The target is an arsenate reductase family protein from Bacillota.

Target sequence: MCVYTFICYGKCSTCQKARRHLEELNVSFVVREIKEENPTVEELKEWCAMSGLPLRKFFNTSGIKYRELELSKKMDSLSDEEKLVLLASDGMLVKRPLLVSEDTVIVGYRSDVYEGLK

Starting nanobody, numbered sequentially along its chain: QWQLVESGGGLVQAGGSLRLSCTASGRSISGYIMGWYRQTAGNEREWVAFIYSPGDASYADSVKGRFTISRDNAKNTVYLQMNSLKPEDTAVYYCARLAADERTNTVYFYWGQGTPVTVSS

A model of the two together, with the target as the first chain:
């Protein structure tokens, strides 16, 4: 039985939908509020490696802060270290929800992906 | 330990300009994201600008086109050139370094003491 960490922003409707889906699937998880416990640089490195996704996929591209920083224009020039520092400095820049375990990282919510957790 | 010291604040009329400086001691600013924040009484600090290690910059929408952040790594100093100042720019301005602590794996802001800016109408 795998226990996940569900990293979310409690006021986010997508996070609320994802949480409800995990409960319907009877998936064991603990909740981590992204504003109170921002992902660390080392966690992001680990999750990036586990997922095989580039660091840019961990950014909340629909967020006001992402747009205001104009990060879509800067992604190619930012170093990985700078991307990590930005993500770890402000949880509102991080794409949520995240569902993580020792062997799994799911970035964002897609119902078809969550159905695979059964 | 890092110390950041801001200077250059003061009283200026609307439409005027100020140049803020932030000098670091202890460690180099080279390779780090540096930034400016501002704060009015009773409110949280508001992001103003970042400058990245290659020299590219990001600005808050409220200051785009009016403020310019720059860095001089040789002098260990970050600048904020503030033009076309408005009364709503009145705040205490803070310099910050964004850094990951290798021992704790957390990112934290090193803050300066702040330099007050008052823009009169």
């Amino acid at each position: 039985m795998c226990v996940y960490t569900f990293i979310c922003y409690g006021k986010c409707s997508t996070c609320q939908k994802a949480r409800r889906h995990l409960e319907e699937l009877n998936v064991s998880f603990v909740v981590r509020e992204i504003k109170e416990e921002n992902p660390t640089v080392e966690e992001l490195k680990e999750w990036c490696a586990m997922s095989g996704l580039p660091l840019r996929k961990f950014f909340n591209t629909s967020g006001i802060k992402y747009r205001e920083l104009e990060l879509s224009k800067k992604m190619d020039s930012l170093s990985d270290e700078e991307k990590l520092v930005l993500l770890a400095s402000d949880g509102m820049l991080v794409k949520r929800p995240l569902l993580v375990s020792e062997d799994t990282v799911i970035v964002g919510y897609r119902s078809d992906v969550y159905e695979g957790l059964k | 330990q890092w110390q950041l010291v801001e200077s250059g604040g003061g009283l200026v009329q609307a439409g005027g300009s100020l140049r803020l400086s932030c000098t670091a001691s202890g460690r180099s600013i080279s390779g780090y994201i540096m930034g400016w924040y501002r704060q009015t009484a009773g409110n949280e600090r508001e992001w103003v600008a970042f400058i990245y290690s290659p020299g590219d910059a990001s600005y808050a929408d409220s200051v785009k086109g009016r403020f310019t952040i720059s860095r001089d790594n040789a002098k260990n100093t970050v600048y904020l050139q503030m033009n076309s100042l408005k009364p709503e720019d009145t705040a205490v301005y803070y310099c910050a370094r964004l850094a990951a602590d290798e021992r704790t794996n957390t990112v934290y802001f090193y803050w300066g003491q702040g330099t007050p800016v008052t823009v009169s109408s």

All structures and binding effects described here were predicted by computer, and none was measured in a lab.

## Design 1: Leucine 98 to tyrosine

Consider leucine 98 to tyrosine, in the binder's CDR3 loop. Predicted affinity fell far below that of the starting nanobody, which remained the working design. Leu98 had rested against Val85 on a target helix, whereas the variant could not be placed on the target with confidence. The larger ring may not have fitted there.

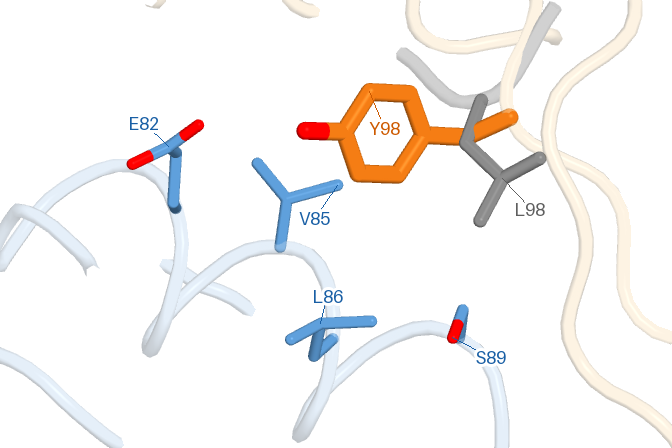
Leucine 98 to tyrosine near target Glu82, Val85, Leu86 and Ser89, with the old side chain gray, the new one orange and target residues blue. Dashes in these pictures mark polar contacts in a single prediction; the text counts only contacts that most of the models share.

## Design 2: Aspartate 56 to tryptophan

After the mutation of aspartate 56 to tryptophan in CDR2, the binder was predicted to hold the target more loosely than the working design did. Asp56 had lain against target Lys74, and the tryptophan's contacts were uncertain. A small acidic residue plausibly suited that positive neighbor better than a bulky ring.

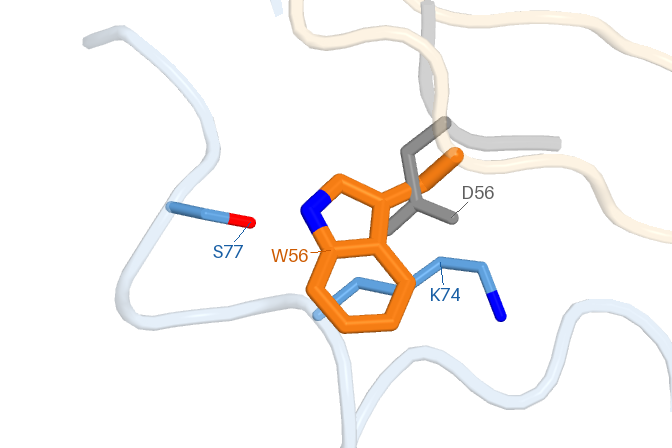
Aspartate 56 to tryptophan, with target Lys74 and Ser77.

## Design 3: Proline 54 to leucine, aspartate 56 to lysine

The CDR2 variant combining proline 54 to leucine with aspartate 56 to lysine was a far worse predicted binder than the working design. Pro54 had only grazed target Ser77 and Glu82. No reliable complex emerged, and although the new lysine may have repelled target Lys74, neither mutation could be blamed alone.

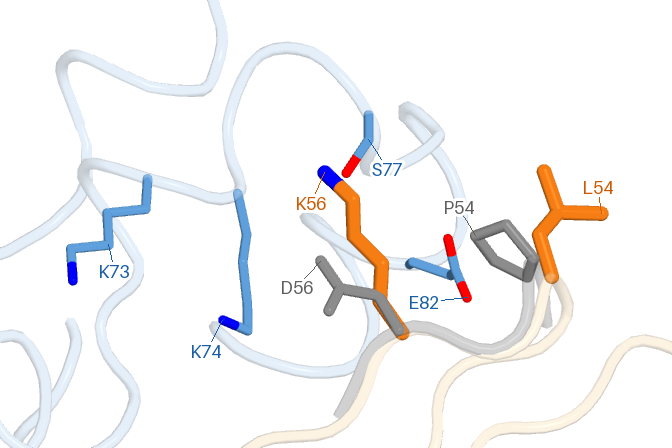
Proline 54 to leucine and aspartate 56 to lysine, overlaid on the earlier design's pose beside target Lys73, Lys74, Ser77 and Glu82.

## Design 4: Tyrosine 52 to methionine

Computed binding by the tyrosine 52 to methionine variant trailed far behind that of the working design. In CDR2, Tyr52 had touched target Lys74, Leu78 and Leu86. The variant's placement was unresolved, but a flexible methionine probably could not cover those leucines and the lysine's hydrocarbon stem as a flat ring had.

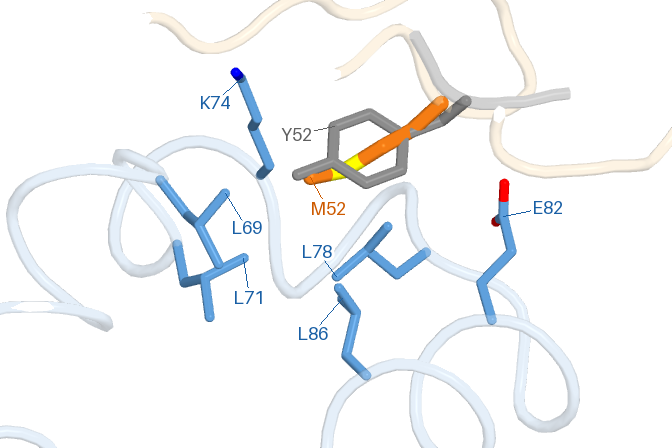
Tyrosine 52 to methionine, with target residues including Lys74, Leu78 and Leu86.

## Design 5: Phenylalanine 50 to methionine

The phenylalanine 50 to methionine mutation in CDR2 compromised predicted affinity relative to the working design. Phe50 had contacted two helical target residues, Leu69 and Leu86, while the methionine's partners could not be established. Both side chains are hydrophobic, which suggests that the ring's shape mattered too.

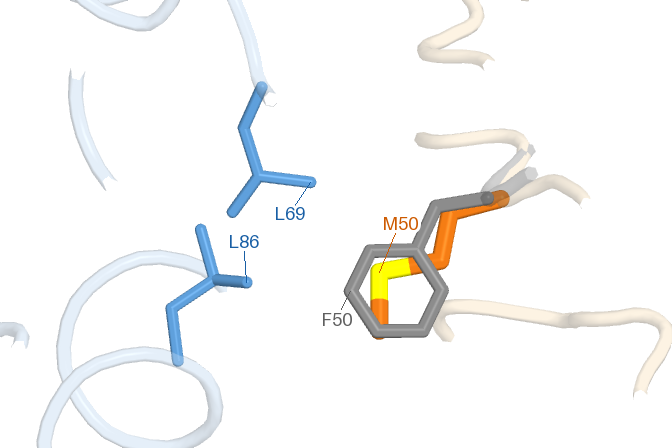
Phenylalanine 50 to methionine, with target Leu69 and Leu86.

## Design 6: Isoleucine 33 to alanine

Take isoleucine 33 to alanine, in CDR1. Relative to the working design, modelled affinity dropped sharply. Ile33 had leaned on target Glu82 and Leu86, about a helical turn apart. The variant had no dependable bound structure, and alanine was probably too short to reach both residues.

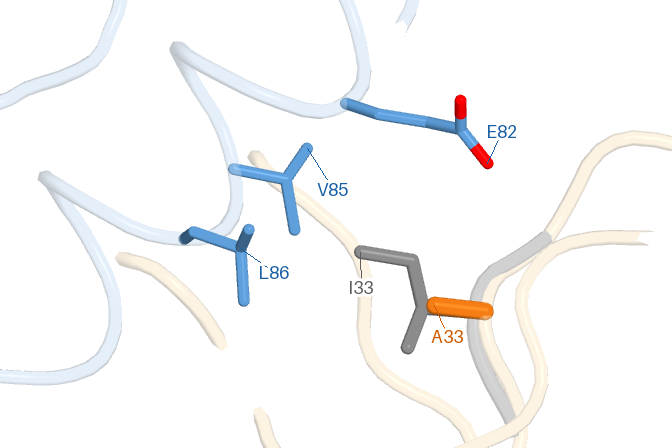
Isoleucine 33 to alanine, overlaid on the earlier design's pose beside target Glu82, Val85 and Leu86.

## Design 7: Tyrosine 52 to tryptophan

After the mutation of tyrosine 52 to tryptophan, the binder's expected grip was far looser than the working design's. The tyrosine's contacts with target Lys74, Leu78 and Leu86 gave way to an uncertain arrangement. Tryptophan is also aromatic, so its extra bulk or missing hydroxyl may have been the trouble. The starting nanobody was still the working design.

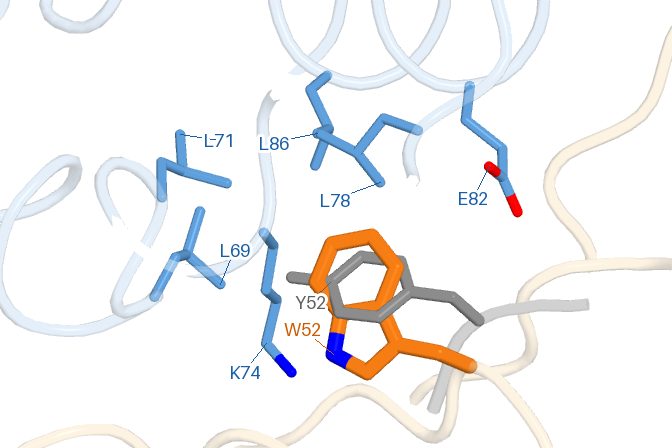
Tyrosine 52 to tryptophan, with target residues including Lys74, Leu78 and Leu86.

## Design 8: Threonine 106 to arginine

The threonine 106 to arginine variant was a better predicted binder than the working design. In CDR3, Thr106 had made no lasting contact with the target. Arginine reached a target loop, hydrogen bonding to the backbone of Asn38 and lying against Thr40.

These gains apparently outweighed two costs. The arginine sat near the target's similarly charged Arg32, and binder Asp61 lost its packing and backbone hydrogen bond with target Glu68. Arg106 was carried forward.

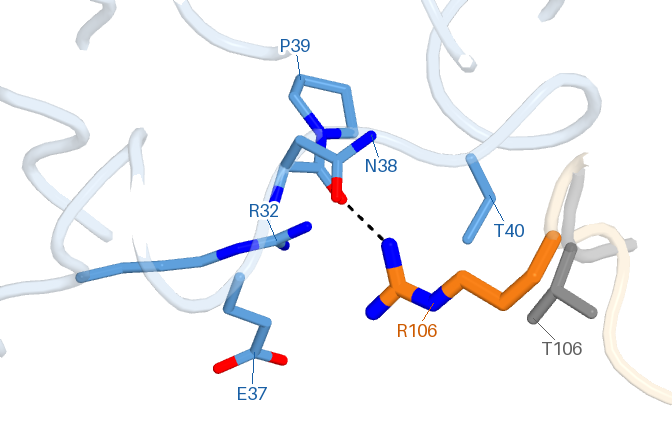
Threonine 106 to arginine, with target Arg32, Glu37, Asn38, Pro39 and Thr40.

## Design 9: Serine 53 to glycine

Predicted binding by the serine 53 to glycine variant resembled that of the working design. This CDR2 position hydrogen bonded to target Glu82 through its backbone both before and after, which may explain why the side chain was dispensable. Elsewhere, binder Asp61 no longer sat near the like charge of target Glu68. The working design kept serine.

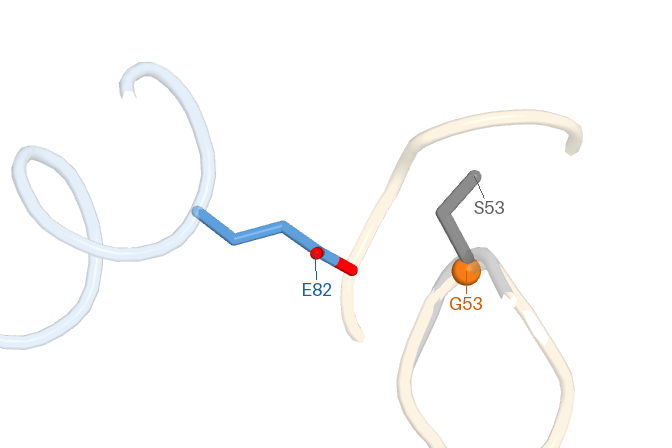
Serine 53 to glycine, with target Glu82.

## Design 10: Phenylalanine 50 to glycine, tyrosine 52 to valine

Mutating phenylalanine 50 to glycine and tyrosine 52 to valine severely compromised computed affinity. In the working design, Phe50 touched target Leu69, and Tyr52 covered target Lys74, Leu78 and Leu86. The variant could not be positioned reliably. Removing both rings presumably stripped away much of CDR2's hydrophobic contact, though each mutation's share was unknown.

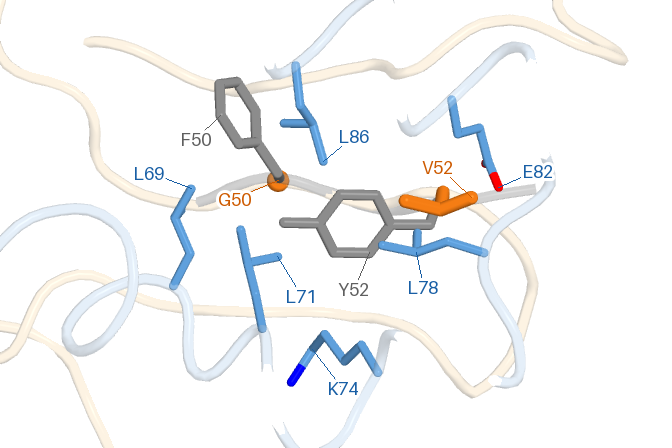
Phenylalanine 50 to glycine and tyrosine 52 to valine, overlaid on the earlier design's pose near target Leu69, Lys74, Leu78 and Leu86.

## Design 11: Alanine 57 to arginine

Consider alanine 57 to arginine, in CDR2. Predicted affinity was about level with the working design's. Both residues hydrogen bonded to target Lys74 through their backbone, and the long new side chain added no contact, so its identity seemed to matter little. Alanine stayed.

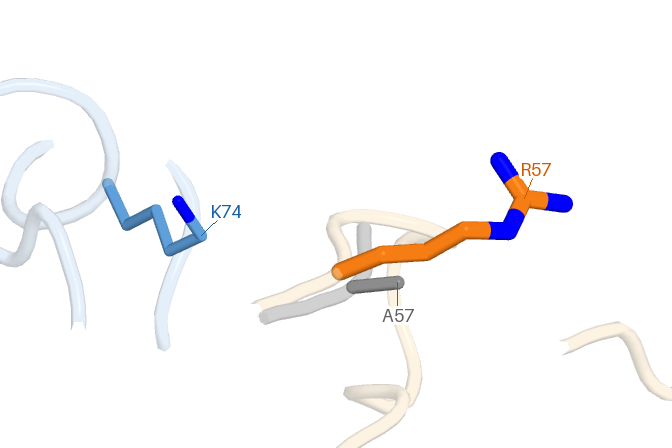
Alanine 57 to arginine, with target Lys74.

## Design 12: Tyrosine 52 to tryptophan, alongside Arg106

After the mutation of tyrosine 52 to tryptophan, this time in the binder carrying Arg106, the predicted hold was far looser than the working design's. Again, no trustworthy arrangement replaced the tyrosine's contacts with target Lys74, Leu78 and Leu86. The added CDR3 contacts apparently could not compensate, and tyrosine stayed.

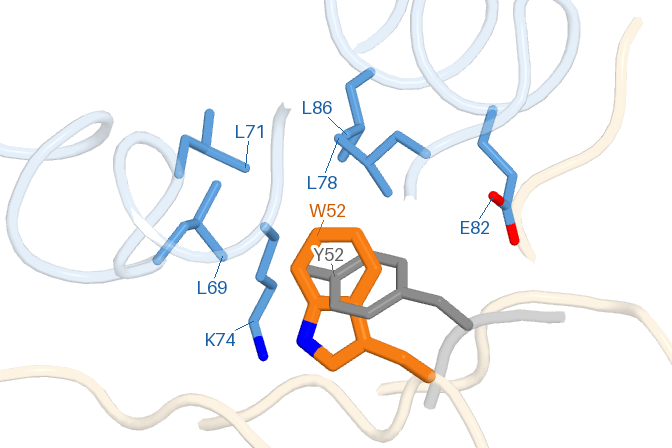
Tyrosine 52 to tryptophan, near target Leu69, Leu71, Lys74, Leu78, Glu82 and Leu86.

## Design 13: Asparagine 105 to histidine

The asparagine 105 to histidine variant was modelled as a better binder than the working design. Both CDR3 residues made a backbone-to-backbone hydrogen bond with target Val41 and rested against target Glu42, but histidine gave up asparagine's hydrogen bond to that glutamate. The contacts therefore did not explain the gain, although a ring might pack more snugly. His105 joined the working design.

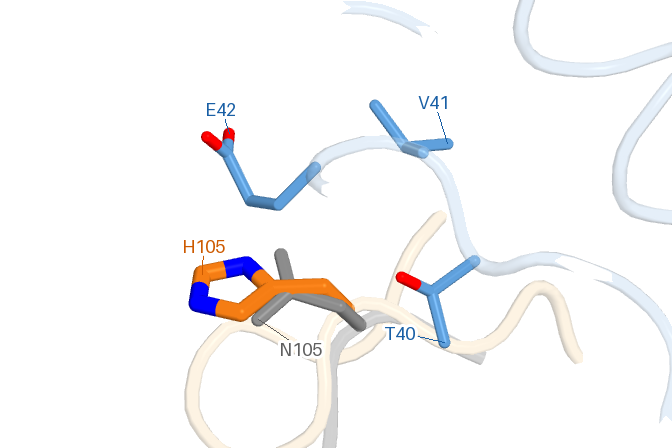
Asparagine 105 to histidine, with target Thr40, Val41 and Glu42.

## Design 14: Isoleucine 33 to lysine, leucine 98 to isoleucine

Expected binding by the variant pairing isoleucine 33 to lysine with leucine 98 to isoleucine lagged far behind the working design's. Ile33 had touched target Glu82 and Leu86, and Leu98 had touched target Val85. The new contacts were unclear. A charge beside the target's leucine, altered branching against its valine, or both could have been responsible, and neither mutation was kept.

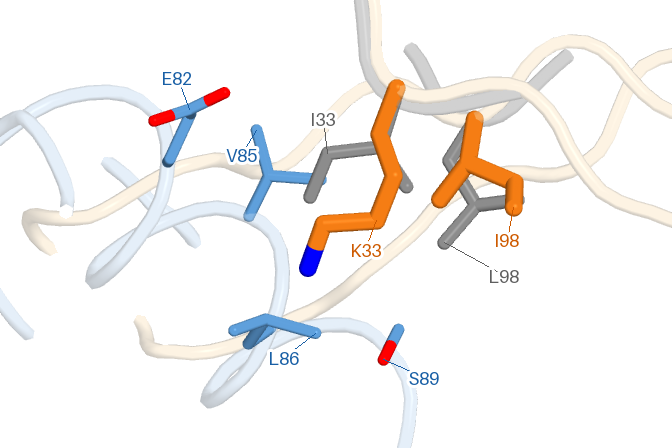
Isoleucine 33 to lysine and leucine 98 to isoleucine, overlaid on the earlier design's pose beside target Glu82, Val85, Leu86 and Ser89.

## Design 15: Proline 54 to serine, phenylalanine 109 to proline

Mutating proline 54 to serine and phenylalanine 109 to proline boosted predicted affinity over the working design. In CDR2, Pro54 had brushed target Ser77 and Glu82, while serine brushed only Ser77. In CDR3, Phe109 had lightly touched target Ser89, and proline made no steady contact.

Meanwhile, Asp61 in the binder's framework regained its packing and backbone hydrogen bond with target Glu68. Proline restricts the backbone, so removing one and adding another may have subtly reseated the binder. Neither mutation could be credited alone, and both were carried forward.

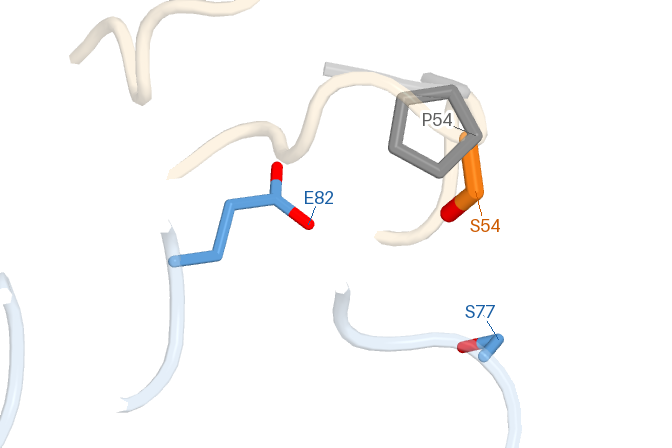
Proline 54 to serine, with target Ser77 and Glu82.

## Design 16: Histidine 105 to tyrosine

Take histidine 105 to tyrosine. Relative to the working design, computed affinity was essentially unchanged. Tyrosine preserved the backbone hydrogen bond with target Val41 and the packing against target Glu42, suggesting that either ring could serve. Histidine was retained.

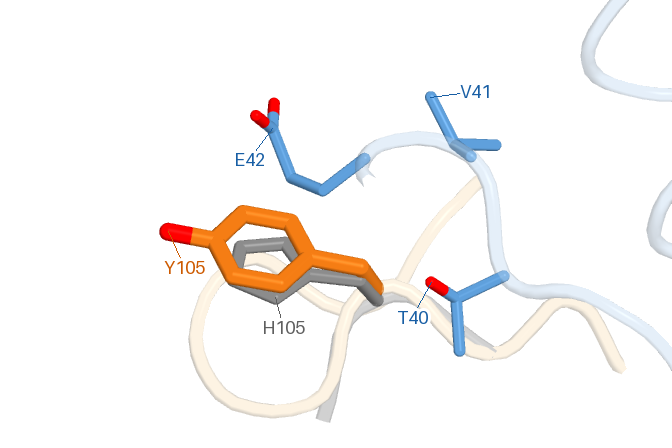
Histidine 105 to tyrosine, with target Thr40, Val41 and Glu42.

## What this target wants

Design 15 was the best of the series, with far stronger predicted binding than the starting nanobody. It carried proline 54 to serine, asparagine 105 to histidine, threonine 106 to arginine and phenylalanine 109 to proline.

Final sequence: QWQLVESGGGLVQAGGSLRLSCTASGRSISGYIMGWYRQTAGNEREWVAFIYSSGDASYADSVKGRFTISRDNAKNTVYLQMNSLKPEDTAVYYCARLAADERTHRVYPYWGQGTPVTVSS

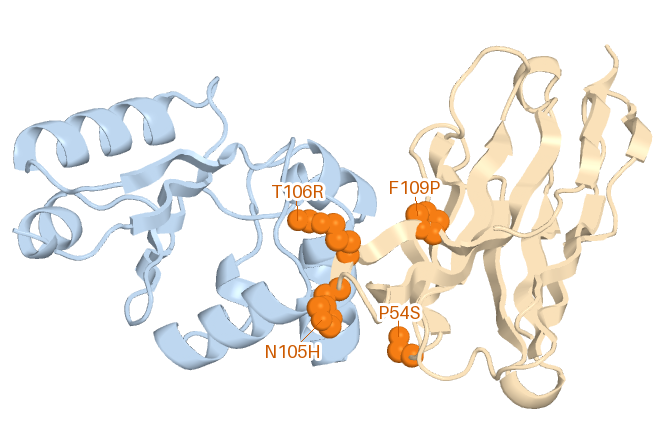
The final complex, with the target pale blue, the binder pale orange and side chains that differ from the start as orange spheres.

The predictions favored a closely fitted hydrophobic center: binder Ile33 and Leu98 against the target helix bearing Glu82, Val85 and Leu86, binder Phe50 against target Leu69, and binder Tyr52 across target Lys74, Leu78 and Leu86. Around it, they preferred aspartate at binder position 56 beside target Lys74, histidine or tyrosine at 105 against target Glu42, and arginine at 106 reaching target Asn38 and Thr40. Binder Ser54 and Pro109 were favored as a pair.

Binder positions 53 and 57 made backbone hydrogen bonds and tolerated the mutations tried. The binder's Trp47, Ser58, Asp61, Ala100 and Val107 also touched the target, and its Lys64 formed a salt bridge with target Glu70, but none of these was varied.

The predictions argued against shrinking binder Ile33, putting a bulky ring at 56 or 98, and replacing Phe50 or Tyr52. At the center of this interface, even the hydrophobic substitutes tried lowered predicted affinity, so shape appeared to matter along with chemistry.